# Designing a minibinder for a hemin ABC transporter ATP-binding protein

The target is the ATP-binding protein of a hemin ABC transporter from Actinomycetes, possibly just one domain of it. The binder is a helical protein of 83 residues.

Target sequence: MTVDPAGDTTGGTPGGTPGEPVLTAAGLSVHTPAARLLDDITLTVRAGELLAIVGPNGAGKSTLLAALAGDRPAPRTRTTGEVSLFGRPVGSYRPGALARLRAVLPQSGTPRFPFTVEDVVRLGRAPWPPDRDRDDAAVGTALAIADVAHLTARRCTDLSGGEQARVSLARVLAQDTPVLLLDEPTAALDLRHTENVLMTARRMADAGRAVVVVVHDLNLAATHATTVAVLAGGRLRALGSPAEALTSTILTETYDHPVTVIDHPLRPVRLVLPAGLPAGQPLPPQSPGA

Starting binder: MKEFFEDSESYLEEAEEFLDAIEEILDNGEKISSYEIDEYYYFLKLLYKRLKSNSGKSPKTKKALERLEKLIERFKERDDERF

Backbone model:
């Protein structure tokens, strides 16, 4: 009997052992007749990791996340290489089994819903056999994490865009899977909720999940991620710790714009600043312990 | 009681708007990802359950249920093509 990391006791699904590879892309390419959308992407996401995918618009970030999720590419596209989830090709899973292993928050919104917040968040439990106690616990935890517990009786059509985004995140969290794939989960959020979402994603990773997040803000990646993938032109330009991947040289080349990376004067994190320093000023040395 | 009464009428209006949006997506032939198909399918089934449990003898509710059943079948057909 194997232990299901999402609480399913039926077996057959490997657990989220810290440091274990759970999601891999090996030589992944995706192309159309006109363009190569992804070119030879190889990466591994392990239990315990928060991988931030960053890069300019059009770099292939959502394409990569969709491929990692096991989604089919658009018509007239071809995929080569392989994506594996818990050691099996991601395409080999039946839809219900896949939904119990990974949850996806897509970039584009869904149509406005005629349901209450509680109804929507509880739909995250759909992949699981009904279990009142587990479902109530998962829903309650998801509502709290997304800071929408006070909205449970509200209709989703009555919510602000930021509240709707947090409800969508709560539904994904209620799915309670060992792998989370979040496409720009903070795009509609203010500073406080953005920080809360990313701190929560990091805590879930630290607790043994594998979490992938697409973010546009390099400072969020620098602050919260365990691992950063810098994507440009469909290719990985860098992959490693925030300190290894988010350097002035790498980011200046990737964004085709001067970018300066410095040590935060009061915290053990890096700051990413567009535009260079005034002429004649040297860059601060990088902290050895950063 | 009050929620039941209000949901009968305003819920039908919101449900029709939701179904209009879903039909537009399907009619335009745009690619829908595998996880979006699952999401829409579960929402349609939740809506079906709600309309069925609140179903009176209203012609509006019966018509909405028939429309919804057709949409669920359209999603099943697209879902069969995913794999």
């Amino acid at each position: 009997m194997t232990v299901d990391p999402a609480g399913d006791t039926t077996g057959g699904t490997p657990g989220g052992t810290p440091g274990e590879p759970v999601l891999t892309a090996a030589g992944l390419s995706v192309h159309t007749p006109a363009a190569r959308l992804l070119d030879d992407i190889t990466l591994t996401v392990r239990a315990g990791e928060l991988l931030a995918i960053v890069g300019p618009n059009g770099a292939g970030k959502s394409t990569l996340l969709a491929a990692l999720a096991g989604d089919r590419p658009a018509p007239r596209t071809r995929t080569t290489g392989e994506v594996s989830l818990f050691g099996r090709p991601v395409g080999s899973y039946r839809p219900g089994a896949l939904a119990r292993l990974r949850a996806v928050l897509p970039q584009s919104g869904t149509p406005r819903f005629p349901f209450t917040v509680e109804d929507v968040v509880r739909l995250g439990r759909a992949p699981w056999p009904p279990d009142r106690d587990r479902d109530d616990a998962a829903v309650g935890t998801a509502l709290a994490i997304a800071d929408v517990a006070h909205l449970t009786a509200r209709r989703c059509t009555d919510l602000s865009g930021g509240e709707q985004a947090r409800v969508s995140l709560a539904r994904v969290l209620a799915q309670d899977t060992p792998v989370l794939l979040l496409d720009e989960p903070t795009a509609a959020l203010d500073l406080r909720h953005t920080e809360n979402v990313l701190m929560t994603a990091r805590r879930m990773a630290d607790a043994g999940r594998a979490v992938v997040v697409v973010v546009h803000d390099l400072n969020l990646a620098a602050t919260h991620a365990t691992t950063v993938a810098v994507l440009a032109g469909g290719r990985l330009r860098a992959l490693g710790s925030p300190a290894e991947a988010l350097t002035s040289t790498i980011l200046t080349e990737t964004y085709d714009h001067p970018v300066t990376v410095i040590d935060h004067p009061l915290r053990p994190v890096r700051l990413v600043l567009p535009a260079g320093l005034p002429a004649g000023q040297p860059l601060p040395p990088q902290s050895p312990g950063a | 009681m009050k929620e039941f009464f209000e949901d009968s009428e305003s819920y039908l209006e919101e449900a029709e708007e939701f179904l209009d949006a879903i039909e537009e997506i399907l009619d335009n032939g745009e690619k829908i990802s595998s996880y979006e198909i699952d999401e829409y399918y579960y929402f349609l089934k939740l809506l079906y359950k709600r309309l069925k449990s609140n179903s009176g003898k209203s012609p509006k509710t019966k018509k909405a249920l028939e429309r919804l059943e057709k949409l669920i079948e359209r999603f099943k057909e697209r879902d069969d093509e995913r794999f």

The site includes a target loop rich in nonpolar rings: Pro111, Phe113, Pro114 and Phe115. Around it lie more hydrophobic residues, such as Val104 and Leu123, and the charged Asp71, Asp119, Arg155 and Arg171.

All structures here are modeled, so every effect on binding is a prediction, not a measurement. Each variant makes swaps in the best binder so far, called the template, and is compared with it.

## E14N+F83Q

What happens when binder Glu14 and Phe83 become neutral amides?

Prediction: E14N+F83Q is expected to hurt badly. Glu14, on the first helix, lies against target Pro114 and forms a salt bridge with Arg155, while the terminal Phe83 has no consistent contact. The variant cannot be placed reliably on the target. Losing the charge pair is a plausible cause, though the swaps are not tested separately.

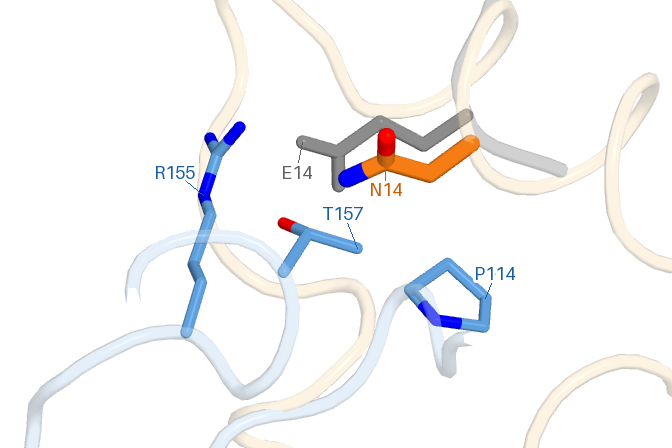
E14N laid onto the template's pose, with the old side chain gray, the new one orange, and target Pro114, Arg155 and Thr157 blue. These views use one predicted model apiece and draw its polar contacts as dashes; only those that persist from model to model count as bonds in the text.

## Y11W+E39W

How does tryptophan fare at binder positions 11 and 39?

Prediction: Y11W+E39W is a far poorer predicted binder, with no dependable binding position. Glu39, on the second helix, touches target Thr110 and pairs with Arg171. A bulky, neutral indole cannot replace that salt bridge. Tyr11 has no regular target partner, but enlarging it could contribute too.

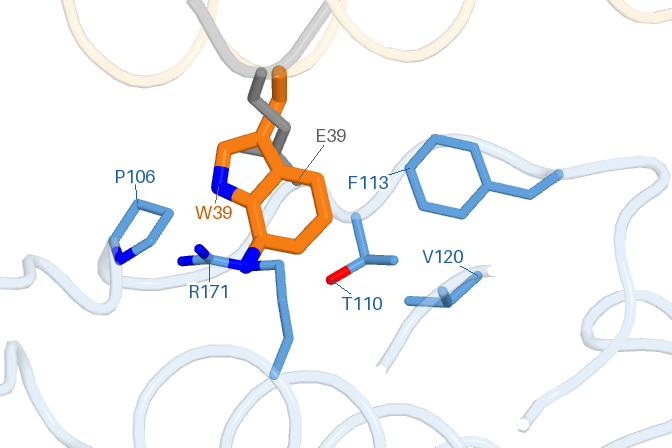
E39W among target Pro106, Thr110, Phe113, Val120 and Arg171.

## Y11Q+L46I

What about glutamine at 11 and isoleucine at 46?

Prediction: Y11Q+L46I is predicted to bind much more weakly. In the template, second-helix Leu46 rests on target Phe115 and Leu123; the variant's placement is uncertain. Isoleucine branches closer to the backbone and may fit less well, or losing the Tyr11 ring may unsettle the binder itself.

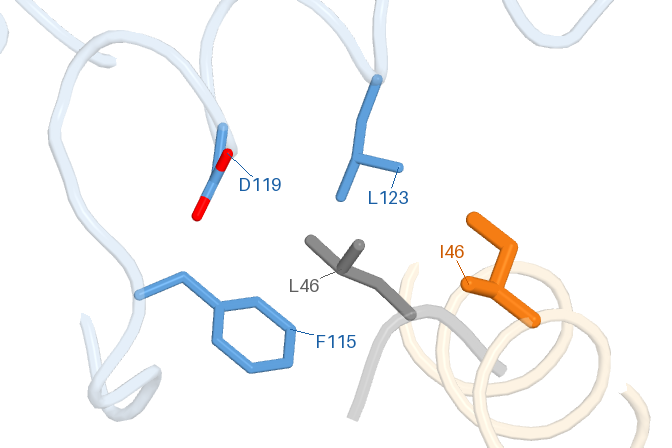
L46I beside target Phe115, Asp119 and Leu123.

## F43A

What does trimming binder Phe43 to alanine do?

Prediction: F43A is predicted to bind more tightly and becomes the template. From the second helix, Phe43 reaches target Phe113, Phe115, Val120 and Leu123. Alanine keeps only the phenylalanines, but contacts appear elsewhere: binder Phe4 with target Asp119, Glu14 with Thr157, and Glu39 with Phe113. The large ring may crowd the target's own aromatics, with a methyl group letting the surrounding surfaces fit together better.

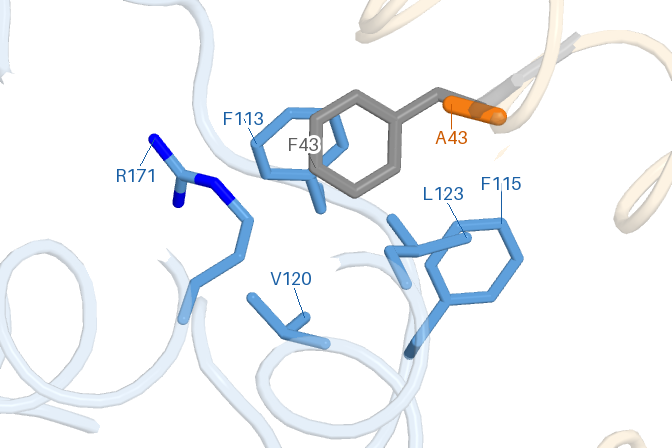
F43A facing target Phe113, Phe115, Val120, Leu123 and Arg171.

## L46A+R82K

How does alanine at 46 work alongside lysine at 82?

Prediction: L46A+R82K is expected to hurt. Ala46 still meets target Phe115 but no longer reaches Leu123, suggesting that leucine's length is useful. In the binder's tail, Lys82 gives up Arg82's contact with target Pro95, along with its potentially repulsive approach to Arg72. Binder Phe4 also leaves target Asp119. Either swap could be responsible.

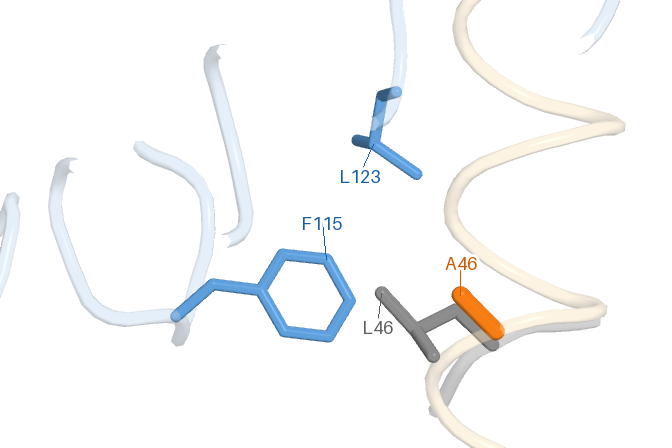
L46A with target Phe115 and Leu123.

## F18H+E36D

What follows from histidine at 18 and aspartate at 36?

Prediction: F18H+E36D is predicted to bind far worse, and no convincing arrangement emerges. First-helix Phe18 covers target Pro111, Phe113 and Pro114, whereas second-helix Glu36 only grazes target Pro106. That makes histidine the likelier culprit, since its smaller, polar ring is less suited to a nonpolar patch.

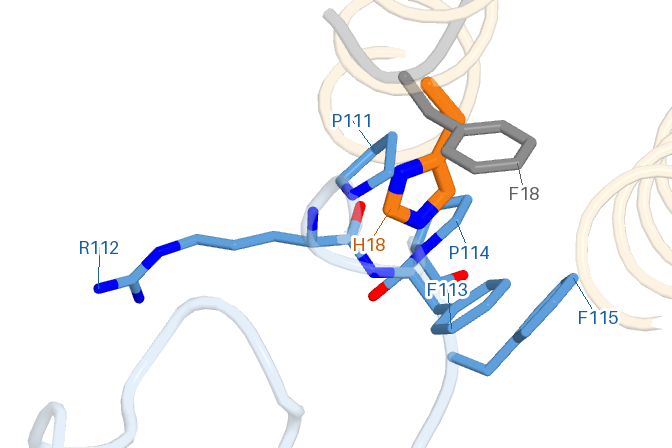
F18H laid onto the template's pose, near target Pro111, Arg112, Phe113, Pro114 and Phe115.

## Y35F

Does the hydroxyl of binder Tyr35 matter?

Prediction: Y35F leaves predicted binding about the same, and the template keeps tyrosine. Either ring at this second-helix position meets target Asp71, Val104 and Pro106, though phenylalanine misses Ala69. Elsewhere, binder Tyr11 and Arg82 pick up target Arg155 and Arg72 respectively, while binder Phe4 loses contacts. The hydroxyl appears dispensable.

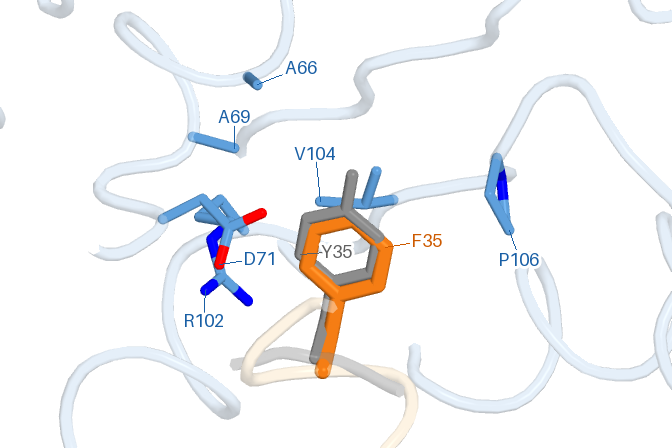
Y35F among target Ala66, Ala69, Asp71, Arg102, Val104 and Pro106.

## E14K+A21Y

What if the first helix takes lysine at 14 and tyrosine at 21?

Prediction: E14K+A21Y is a poorer predicted binder. Lys14 still touches target Thr157 but loses glutamate's hydrogen bond to it and the salt bridge to Arg155. Tyr21 meets target Pro111 just as alanine does, and binder Phe4 loses contacts. Reversing the charge beside an arginine is the most plausible cost.

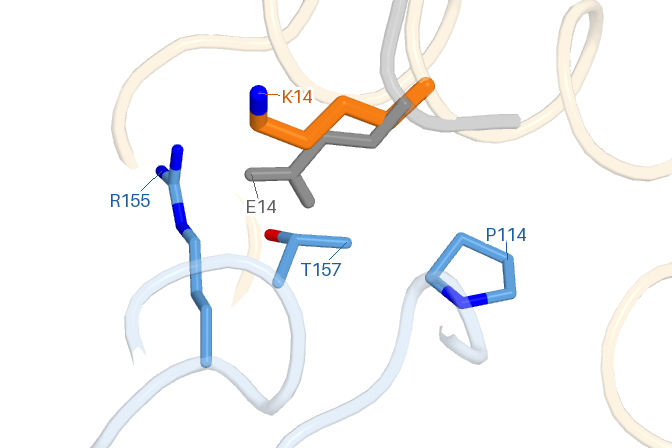
E14K near target Pro114, Arg155 and Thr157.

## S10Q+Y11F

How do glutamine at 10 and phenylalanine at 11 compare?

Prediction: S10Q+Y11F is expected to help, and both swaps join the template. Neither original first-helix residue consistently reaches the target. Now Gln10 brushes target Arg155, and Phe11 lightly meets Pro114 and Arg155. Binder Glu14 gains contact with target Pro114, and binder Lys31 forms a salt bridge with target Asp71, while Phe4 loses its contacts with target Phe115, Thr116 and Asp119. Because the direct contacts are faint, the benefit may come from subtle resettling of the interface.

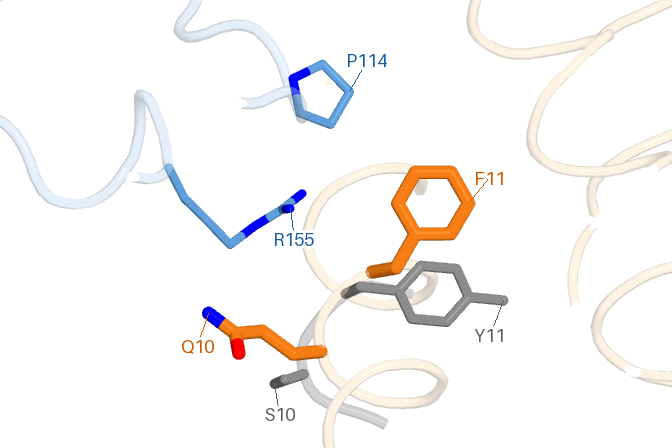
S10Q+Y11F beside target Pro114 and Arg155.

## L47I

Does moving a side-chain branch at binder position 47 change anything?

Prediction: L47I is predicted to bind more weakly. Both isomers reach target Pro114 and Phe115 from the second helix, so the local contacts do not explain the result. Binder Phe11 and Ala15 gain contacts on that loop, but Lys31 loses its bridge to target Asp71 and Tyr35 leaves target Ala69. The altered shape may disturb the fit farther away.

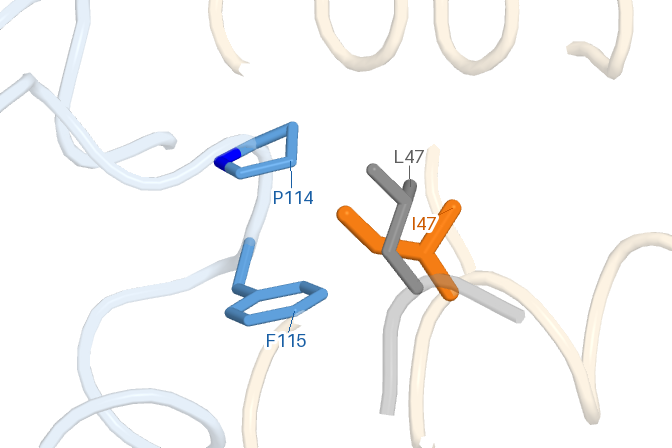
L47I against target Pro114 and Phe115.

## E14I+K31I

What happens when isoleucine replaces binder Glu14 and Lys31?

Prediction: E14I+K31I is predicted to bind much worse. Ile14 lies against target Pro114 and Phe115, giving up the polar links to Arg155 and Thr157. In the binder loop, Ile31 loses lysine's salt bridge to target Asp71 and its contact with Ala74. The binder also shifts position. Nonpolar contact apparently cannot make up for these charge pairs.

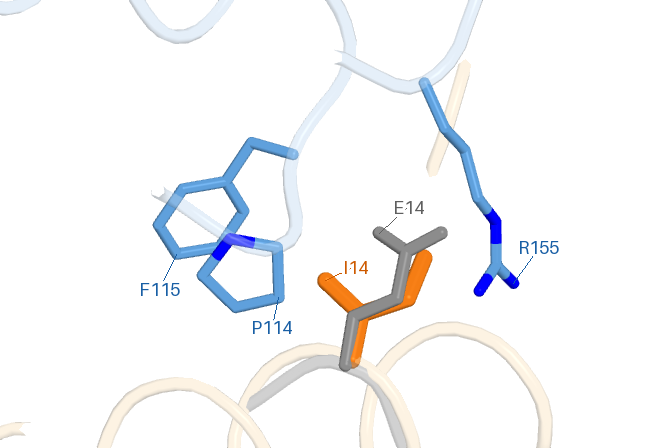
E14I with the old binder laid onto the new pose, near target Pro114, Phe115 and Arg155.

## E14D+R50K

What if binder positions 14 and 50 keep their charges on shorter side chains?

Prediction: E14D+R50K is a better predicted binder and becomes the template. Asp14 preserves the salt bridge to target Arg155, the hydrogen bond to Thr157 and the contact with Pro114. On the second helix, Lys50 keeps arginine's bridge to target Asp119 and adds contact with Phe115. The less flexible aspartate may be easier to hold in place, and lysine's hydrocarbon stem may suit the aromatic ring, but neither swap can take sole credit.

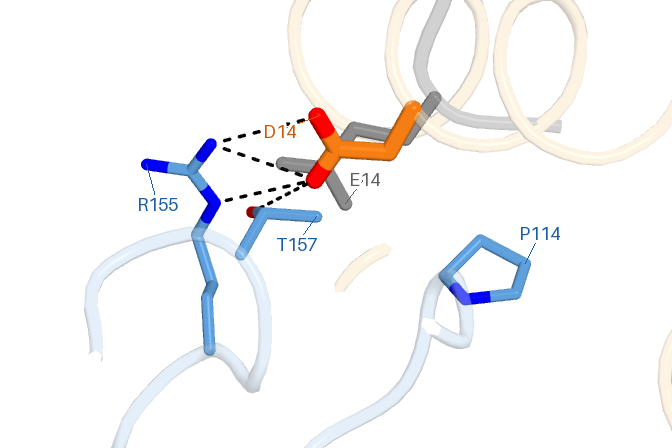
E14D with target Pro114, Arg155 and Thr157.

## S8D+F75V

What do aspartate at 8 and valine at 75 do?

Prediction: S8D+F75V is expected to make little difference, so the template stands. Binder position 8 is in a loop and 75 is on the third helix, and neither holds a target contact before or after. Binder Lys31 gains a hydrogen bond to the backbone of target Arg72, and Leu47 meets target Pro114, without clear benefit.

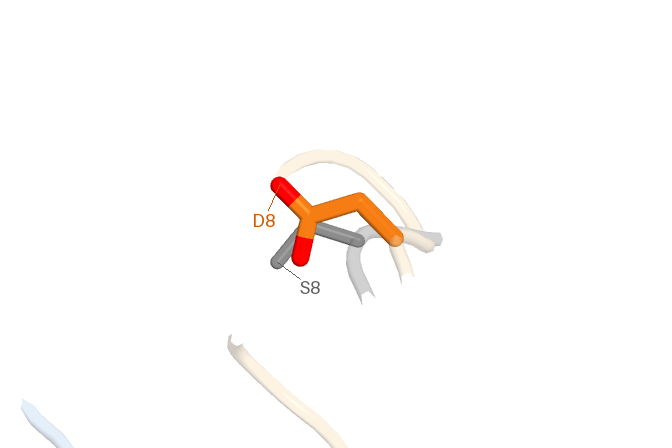
S8D, with no target residue near enough to draw.

## S33P+Y35H

How does the binder respond to proline at 33 and histidine at 35?

Prediction: S33P+Y35H is expected to hurt. In the loop before the second helix, Pro33 makes fuller contact with target Asp71 than serine does. His35 hydrogen-bonds to that aspartate and keeps target Val104, but loses Ala69 and Pro106. Salt bridges from binder Lys31 and Asp79 to target Asp71 and Arg72 disappear, although binder Phe83 gains target Pro95. Reduced nonpolar coverage or a stiffer loop could explain the decline.

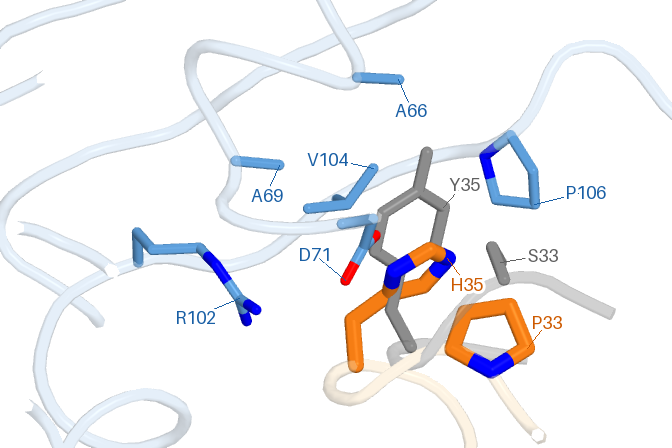
S33P+Y35H among target Ala66, Ala69, Asp71, Arg102, Val104 and Pro106.

## The final design

The best design carries S10Q+Y11F+E14D+F43A+R50K. It is predicted to bind far better than the starting binder, with a confidently modeled interface.

Final sequence: MKEFFEDSEQFLEDAEEFLDAIEEILDNGEKISSYEIDEYYYALKLLYKKLKSNSGKSPKTKKALERLEKLIERFKERDDERF

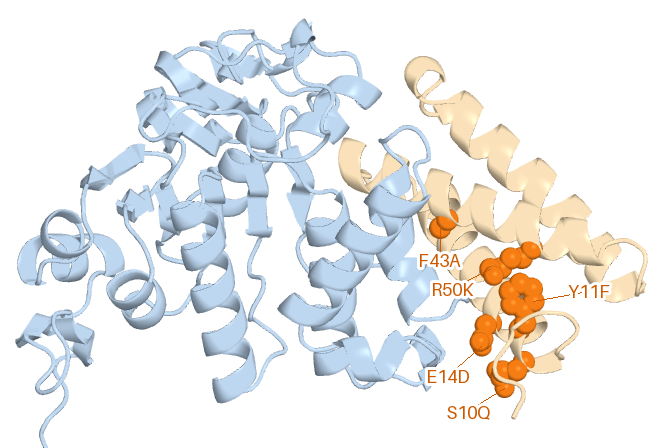
The final complex, with the target pale blue, the binder pale orange and side chains that differ from the start as orange spheres.

## What this target wants

The predictions favor a nonpolar center shaped to the target's loop. Binder Phe18 covers target Pro111, Phe113 and Pro114, while binder Leu46 and Leu47 meet target Phe115. Position 43 does better with alanine than phenylalanine, the only gain traced to a single swap. At 35, either tyrosine or phenylalanine suits target Val104 and Pro106.

Around that center, they favor complementary charges: acids at binder 14 and 39 for target Arg155 and Arg171, and lysines at binder 31 and 50 for target Asp71 and Asp119. In the binder, Asp14 with Lys50, and Gln10 with Phe11, are supported as pairs.

The predictions argue against isoleucine at 47. With less certainty, because the swaps come paired, they also discourage removing those charges at 14, 31 or 39, putting histidine at 18 or 35, and shortening or rebranching Leu46.